User: What is the target, and where does the binder sit on it?

Reply: The target is a DUF4878 domain-containing protein from unclassified candidate division Zixibacteria, possibly just one domain of it. The site combines a stretch of beta strands and their adjoining loop with a segment near the N-terminus that is rich in lysines and hydrophobic residues.

User: Here are the sequences, beginning with the target: MKKKKCSYSILVFLLFISCSSGNKPKDTVMSFFGAMRSADTLGIERTLDLEQILAERKNEFLETGRTAEAESLNKDKLIGELTVGNLNQMWLKNQIVVGKTEKQGDTATVEVSFIDTNTGTQYYNKMALYRKDKVWKIFAFKVLK

The starting design is a 93-residue minibinder: ESLEDRLDNLQYALQLAYYRFKYKFGGSPEGQEFLEILSSLFEKVESILNSDDDLEDFGEPFEEIYEAFKSVLQERFGYSGDPYVFDAEKYLQ

In silico complex, binder last:
Amino acid sequence: MKKKKCSYSILVFLLFISCSSGNKPKDTVMSFFGAMRSADTLGIERTLDLEQILAERKNEFLETGRTAEAESLNKDKLIGELTVGNLNQMWLKNQIVVGKTEKQGDTATVEVSFIDTNTGTQYYNKMALYRKDKVWKIFAFKVLK
Amino acid sequence: ESLEDRLDNLQYALQLAYYRFKYKFGGSPEGQEFLEILSSLFEKVESILNSDDDLEDFGEPFEEIYEAFKSVLQERFGYSGDPYVFDAEKYLQ
């Protein structure tokens, strides 16, 4: 029997198929959305650099004059928004398509498209990743416009 | 750009075309036929990516899938541009 690499279905039910093809930036992004879908806080912690994402979120709040929100934000609140909060609900109501990767050494970006299941309208996010100790981690994405 | 990167990008483009069309226009028999063609092309890319064989051997199969994608866009919508930026809404009423 021929061995086959694990793969992703076009009908993407973010049920993780573990691949033997190595640790790619795309695999980390797929695992992140899977962790969001299953409310897996350890999965969120393994796929994200929470320190950097938290810092970026605080800066976004500060730059838009929302200082109280920046000051009250912490890792637990961020994980809550990703697992059970409004961000989880906002992103997961869409069809998520993960793909277009641009890689430069130990950094990469992965484009993620959100397709509204009612209208077919697309919007996207570019997720930034770095590799440290042979593990890709997401360190930036946009939440606020 | 490696062949694996080109295959991943083609697969992404096929998924975008599929889901954007499905949720906006996929209710007709003609729409379902188009979606089946895209699904078939996606599965061919997926089969190559999951092959035990050396990816360098798949340059011609990649080009065949890419050309088939372009052909279906031209035949169905009269679109002859870059498949990666195709927008079905501009080519339907």

How should I read the comparisons?

Reply: Every structure and binding change here is computed, not measured. Each trial mutates the running best, initially the starting design, and is compared with it. The binder meets the target mainly through its first two helices.

User: Does Asn50Arg, in helix 2, reduce the binder's hold on the target?

Reply: No, the predicted hold is about the same. Asn50 only grazes target Lys5, Cys6 and Ser7, and the arginine finds no lasting partner. Elsewhere, new contacts with target Phe13 and Lys26 may offset lost backbone hydrogen bonds. The starting design stays.

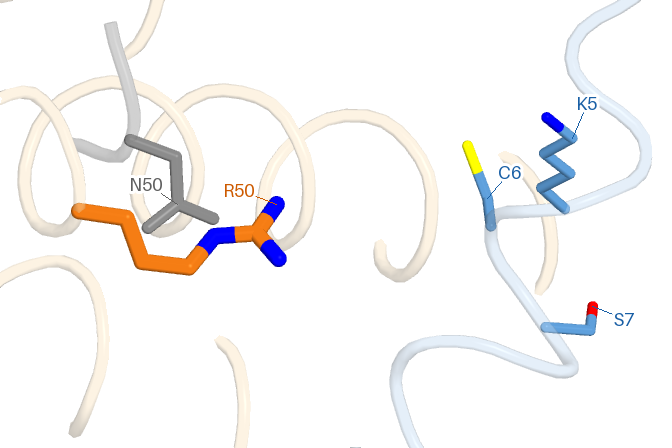
Asn50Arg near target Lys5, Cys6 and Ser7, with the old side chain gray, the new one orange and target residues blue, as in all close-ups. These views use one predicted model apiece and draw its polar contacts as dashes; some don't hold up in repeat predictions, and the text doesn't count them.

User: If the running best acquires Lys24Arg+Phe42Tyr, which way does binding move?

Reply: Downward, the predictions say. In helix 1, Arg24 trades lysine's packing on target Thr119 for a hydrogen bond to that residue's backbone and contact with Gly120. In helix 2, Tyr42 loses phenylalanine's contacts with target Tyr8, Ser9 and Ile10. That loss may outweigh the gain, though neither mutation is isolated.

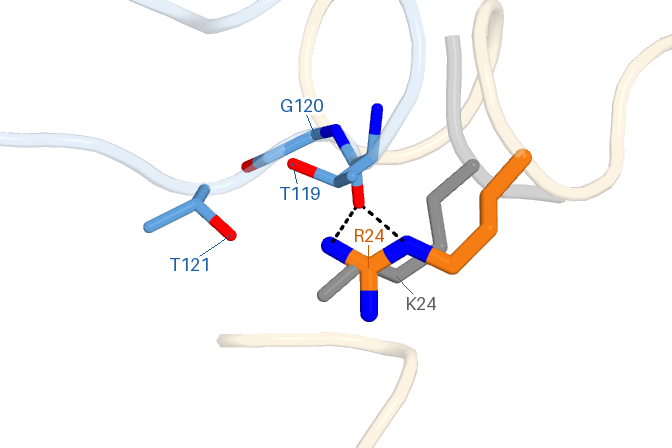
Lys24Arg with target Thr119, Gly120 and Thr121.

User: Does Arg20Phe+Tyr23Asn bring about stronger binding?

Reply: No, predicted binding weakens sharply. In helix 1, Arg20 normally lies against target Ile115 and hydrogen-bonds to Gln122, while Tyr23 rests on target Thr117 and hydrogen-bonds to Gln95. Phenylalanine lacks arginine's polar tip, and asparagine lacks tyrosine's reach. The variant has no reliable placement, so its contacts are unknown.

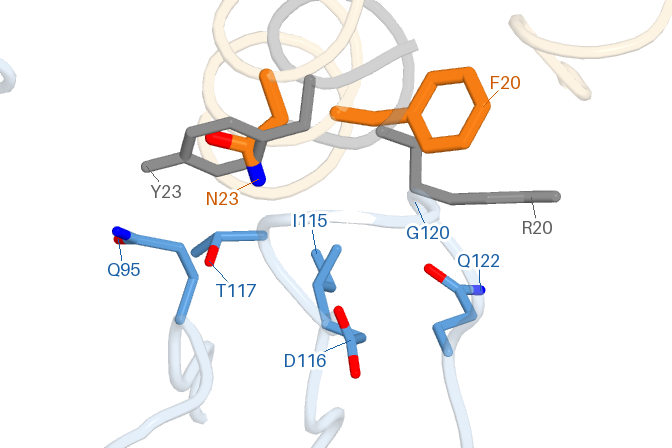
Arg20Phe+Tyr23Asn with target Gln95, Ile115, Thr117 and Gln122.

User: Would Tyr12Phe hurt how the binder sticks?

Reply: Yes, it is predicted to hurt badly, leaving no trustworthy complex. Tyr12, in helix 1, lies across the target strands from Val97 to Lys100 and hydrogen-bonds to target Glu111 and Ser113. Phenylalanine removes only the hydroxyl, which suggests that those bonds anchor the ring.

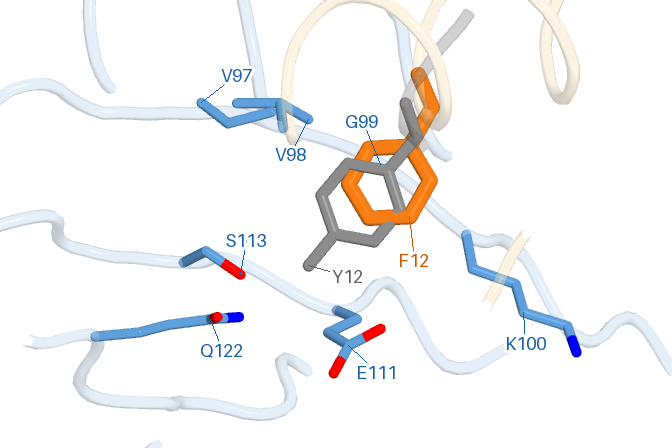
Tyr12Phe with target Val97 through Lys100, Glu111 and Ser113.

User: I'm tempted to drop Tyr19Gln from the panel. Would I miss a better binder?

Reply: No, drop it; predicted binding declines steeply. Tyr19, in helix 1, touches target Ile10 and Gln95 and hydrogen-bonds to the Ile10 backbone. Glutamine can form hydrogen bonds but offers no broad, flat surface, which may be why the variant cannot be placed with confidence.

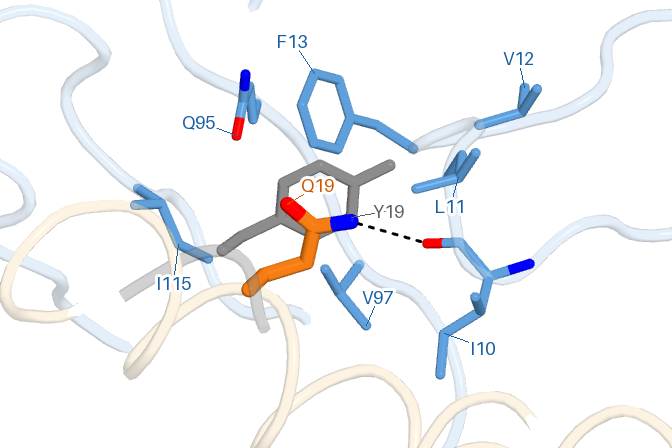
Tyr19Gln with target Ile10, Leu11, Gln95 and Val97.

User: Does Arg20Tyr+Tyr23Asn loosen the hold?

Reply: Yes, the modelled hold is greatly reduced, and the binder's position is uncertain. Offering target Ile115 and Gln122 a ring with a hydroxyl does not rescue the pair. Both variants with Asn23 give up the tyrosine beside target Gln95 and Thr117, but both also lose Arg20, so the cause remains open.

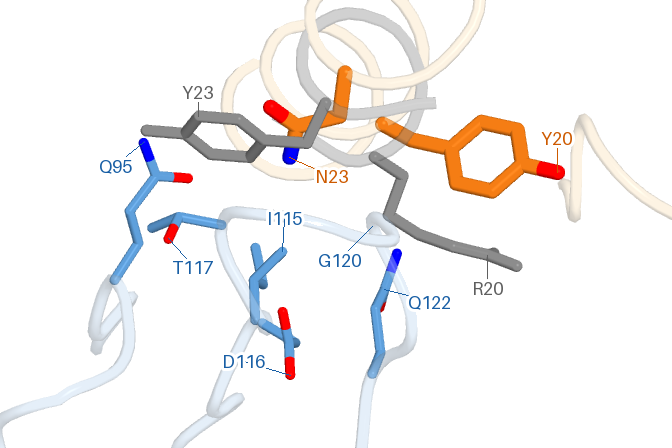
Arg20Tyr+Tyr23Asn with target Gln95, Ile115, Thr117 and Gln122.

User: Suppose the running best acquires Ala13Tyr+Ser39Asp. Where does binding go?

Reply: Upward in the predictions, so this becomes the running best. In helix 1, Tyr13 just reaches target Lys100, where alanine had no steady contact. In helix 2, Ser39 only brushed target Ile10, whereas Asp39 rests against Ser9 and hydrogen-bonds to the Ile10 backbone, a natural role for a carboxylate facing an exposed amide.

Binder Phe42 and Glu46 also gain target Phe13, and binder Glu43 gains Ser9, though Glu46 loses a backbone hydrogen bond. A better seat for helix 2 is a plausible explanation, but the two mutations share the credit.

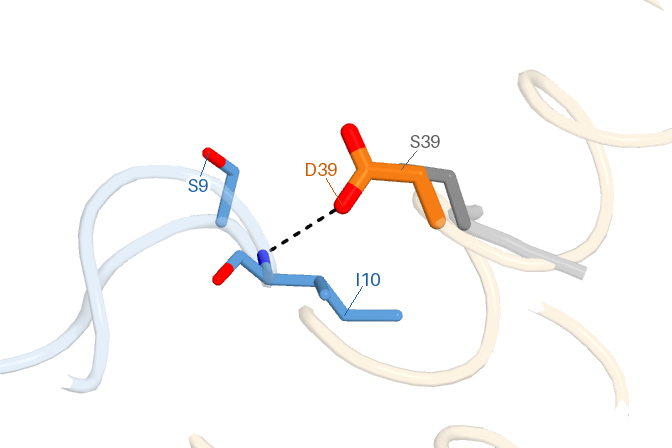
Ser39Asp with target Ser9 and Ile10.

User: Does Tyr23Asn alone give stronger binding than this running best?

Reply: No, predicted binding is far weaker, with no dependable arrangement of the two proteins. Here Tyr23 lies against target Gln95 and Thr117, and asparagine is probably too short to cover them. This mutation could account for both earlier paired losses, so those say little about position 20.

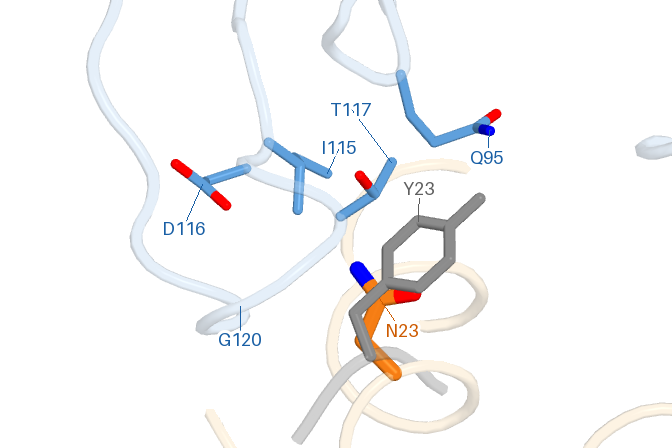
Tyr23Asn with target Gln95, Ile115 and Thr117.

User: Would Tyr19Lys hurt?

Reply: Yes, it is predicted to hurt severely, and no convincing complex emerges. Tyr19 now sits among target Ile10, Gln95 and Ile115. Lysine would put a flexible, charged chain into that largely hydrophobic setting, probably a poor substitute for the ring.

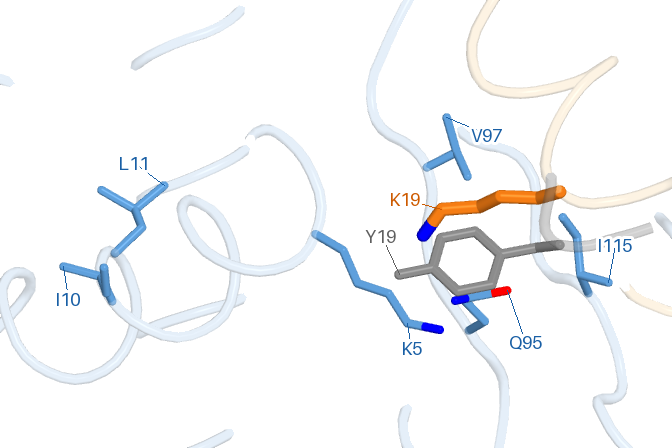
Tyr19Lys with target Ile10, Leu11, Gln95, Val97 and Ile115.

User: If I drop Tyr19Phe, am I missing a better binder?

Reply: No, it is predicted to bind about the same, so Tyr19 stays. Phenylalanine gives up the hydrogen bond to the target Ile10 backbone, keeps the packing and adds target Leu11, Leu14 and Val97. Taken with glutamine and lysine, this suggests that position 19 depends on its ring, whereas position 12 also needs the hydroxyl.

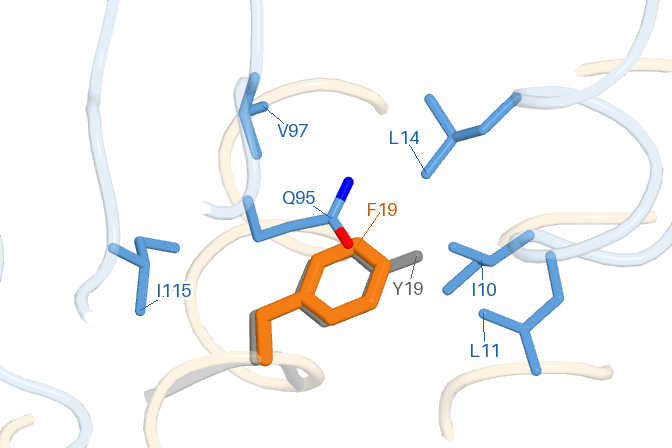
Tyr19Phe with target Ile10, Leu11, Leu14, Gln95, Val97 and Ile115.

User: Does Lys22Leu+Leu49Tyr reduce the hold?

Reply: Yes, the computed hold is reduced. Leu22, in helix 1, loses lysine's faint contact with target Leu11, and Tyr49, in helix 2, merely skims target Lys24, where leucine had no steady partner. Binder Tyr23 also shifts from target Gln95 and Thr117 to Asn118, while binder Tyr19 picks up Thr117. That rearrangement may be the cost.

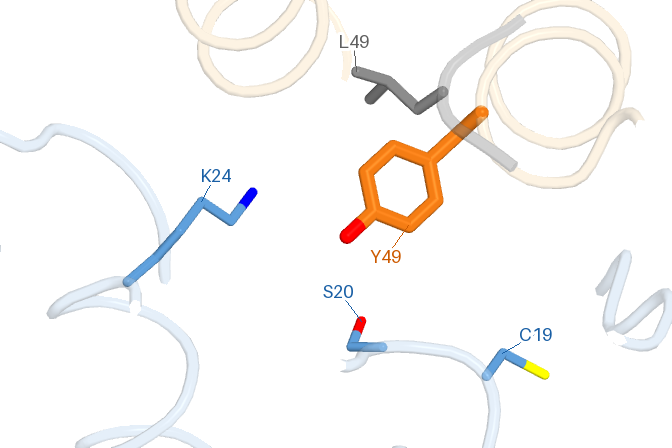
Leu49Tyr with target Cys19, Ser20 and Lys24.

User: Which way would binding move with Asp53Ala?

Reply: Probably nowhere; the prediction stays about flat. Neither side chain at this binder loop position makes steady contact with the target, so the charge appears dispensable. The running best is unchanged.

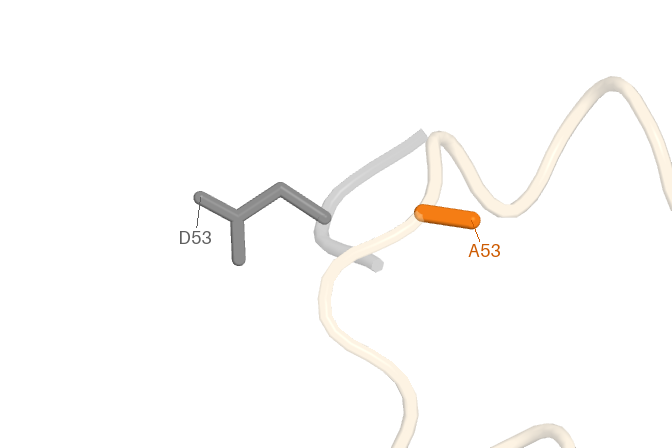
Asp53Ala, with the old binder laid onto the new pose and no target residue close enough to draw.

User: Does Asp8Arg+Leu16Ile, both in helix 1, strengthen binding?

Reply: No, predicted binding weakens. Binder Asp8 forms a salt bridge with target Lys26; arginine loses it and brings a positive charge close to target Lys24. Ile16 keeps leucine's contact with target Val97 and adds Gln122. The charge reversal is the likelier culprit, though this trial cannot separate the two.

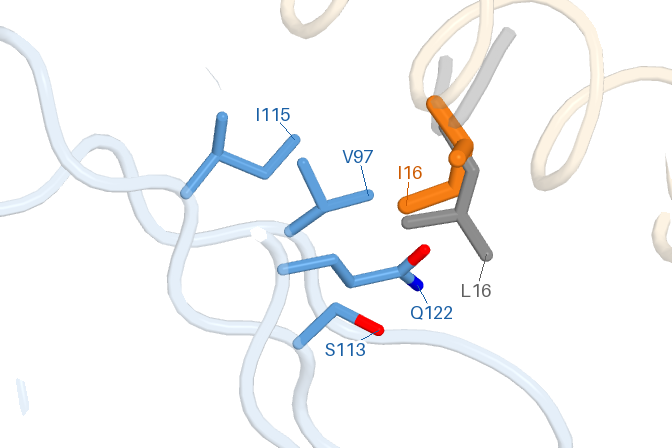
Leu16Ile with target Val97, Ser113, Ile115 and Gln122.

User: Would Tyr12Phe+Gln15Met hurt how it sticks?

Reply: Yes, a large loss is predicted, without a credible bound position. Gln15, in helix 1, lies against target Ile10 and Val97, where methionine might seem at home. But the hydrogen bonds from Tyr12 to target Glu111 and Ser113 are removed again, so methionine's own effect is hidden.

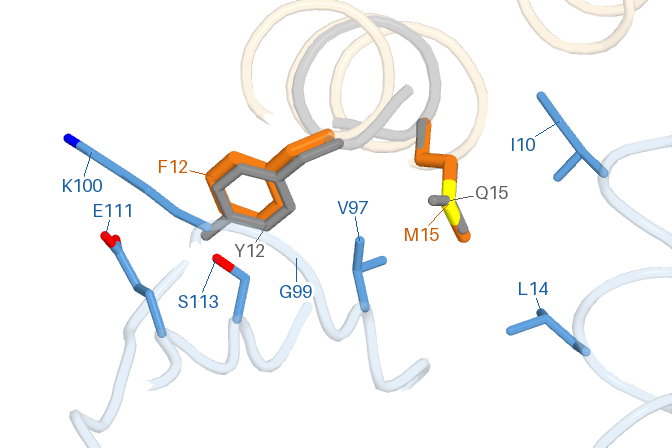
Tyr12Phe+Gln15Met with target Ile10, Val97, Glu111 and Ser113.

User: I'm inclined to skip Leu16Ile on its own. Would that mean missing a better binder?

Reply: Yes, keep it; it is predicted to bind better and becomes the running best. The side chain's contact moves from target Val97 to Ser113. Isoleucine branches nearer the backbone and may fit the strand surface more snugly, although the contacts alone don't establish why. This also points to Asp8Arg as the cause of the earlier pair's decline.

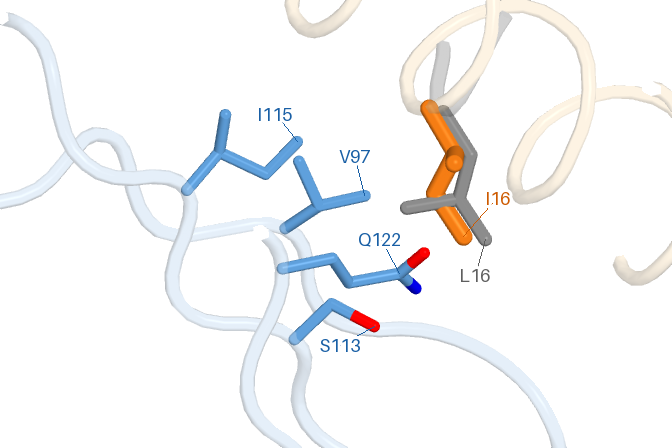
Leu16Ile with target Val97, Ser113, Ile115 and Gln122.

User: Does Ile16His+Tyr23Ser weaken the hold?

Reply: Yes, the predicted hold falls greatly, and the binder cannot be reliably positioned. Histidine puts a polar ring where isoleucine meets target Ser113, and serine is much too small to replace tyrosine against target Gln95 and Thr117. The result echoes Tyr23Asn, though histidine may contribute.

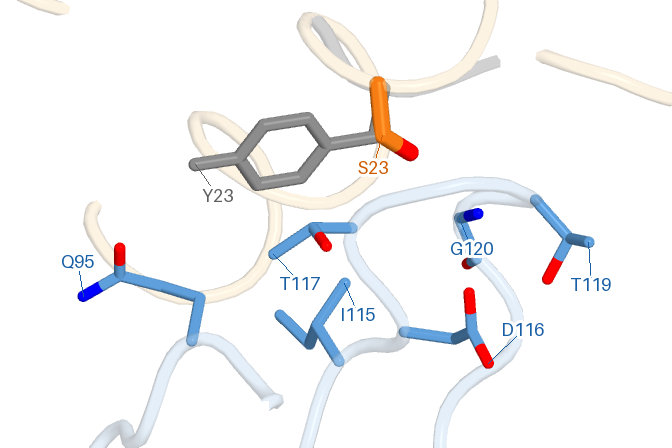
Tyr23Ser, with the variant laid onto the earlier design's pose, near target Gln95, Ile115 and Thr117.

User: With Tyr12Ile+Arg20Leu added, which direction does binding take?

Reply: Steeply downward, according to the predictions. Ile12 retains only target Gly99 and Lys100, losing the rest of tyrosine's footprint and its hydrogen bonds. Arg20 by now hydrogen-bonds to the target Gly120 backbone and lies against Ile115 and Gln122, all of which Leu20 hardly reaches. Binder Ile16 also leaves target Ser113 and binder Tyr23 leaves Gln95, suggesting that helix 1 loosens broadly.

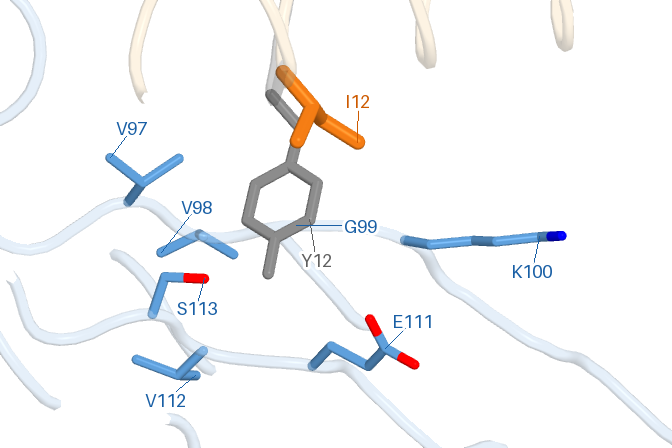
Tyr12Ile with target Val97 through Lys100, Glu111 and Ser113.

User: Does Arg20Leu+Ser51Asp bring about stronger binding?

Reply: No, predicted binding is much weaker. Leu20 again falls short of a firm contact with target Ile115, Gly120 and Gln122, and binder Tyr23 slides from target Gln95 toward Asn118 and Thr119. In a binder loop, Asp51 loses only serine's light touch on target Lys5. Losing arginine's reach and hydrogen bond therefore seems the main cost, though it is not isolated.

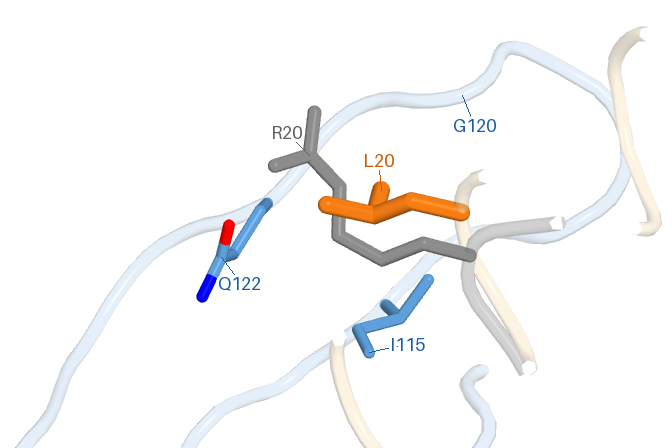
Arg20Leu with target Ile115, Gly120 and Gln122.

User: Would Glu43Gln hurt?

Reply: No, it is predicted to help, and it becomes the running best. Both side chains at this helix 2 position lie against target Tyr8 and Ser9, so the contacts don't explain the gain. A neutral amide may be easier to tuck against those uncharged residues than a carboxylate.

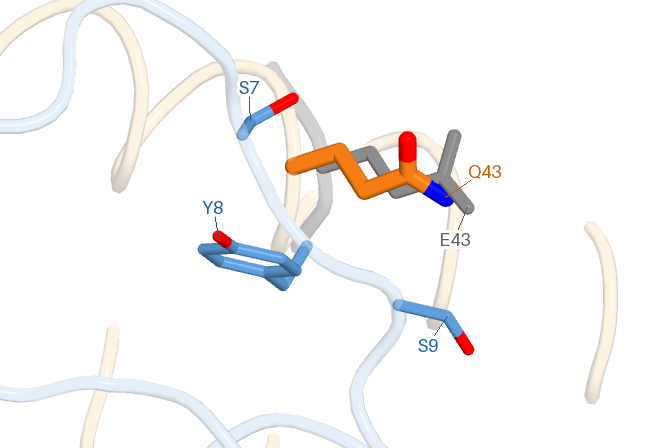
Glu43Gln with target Ser7, Tyr8 and Ser9.

User: Which design is best overall?

Reply: The one carrying Ala13Tyr+Leu16Ile+Ser39Asp+Glu43Gln. It is predicted to bind far better than the starting design, with a confidently modelled interface.

Its sequence is: ESLEDRLDNLQYYLQIAYYRFKYKFGGSPEGQEFLEILDSLFQKVESILNSDDDLEDFGEPFEEIYEAFKSVLQERFGYSGDPYVFDAEKYLQ

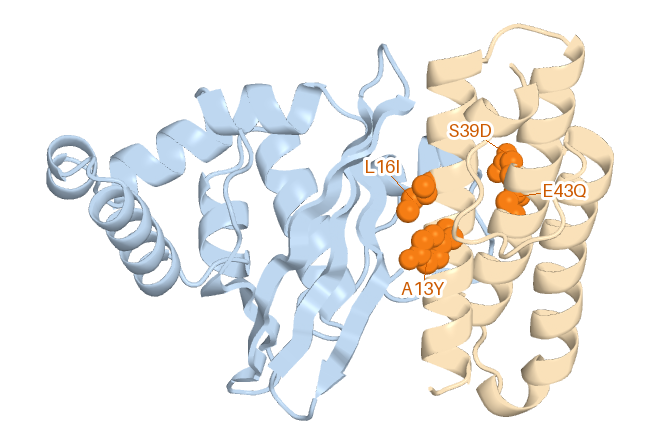
The whole final complex, with the target pale blue, the binder pale orange and side chains that differ from the start shown as orange spheres.

User: So what does this target want from a binder?

Reply: The predictions favor a row of large side chains along helix 1. Position 12 calls for tyrosine, with its ring on the strands and its hydroxyl at target Glu111 and Ser113. Position 19 takes tyrosine or phenylalanine between target Ile10 and Ile115, and position 23 favors tyrosine against target Gln95 and Thr117. Isoleucine does better than leucine at 16, and arginine's long reach appears useful at 20, though that rests on paired mutations.

Along the target's N-terminal segment, the predictions favor neutral Gln43 and Asp39 at the Ile10 backbone, the latter assessed only together with Tyr13. Binder Phe42 is probably worth keeping against target Ile10 and Phe13, as are binder Glu4 and Asp8 opposite target Lys24 and Lys26. Positions 50 and 53 tolerate the changes tried.

The changes to avoid are losing the hydroxyl at 12, replacing the rings at 19 or 23 with nonaromatic polar side chains, and probably shortening Arg20 or putting a positive charge at 8 beside the target's lysines.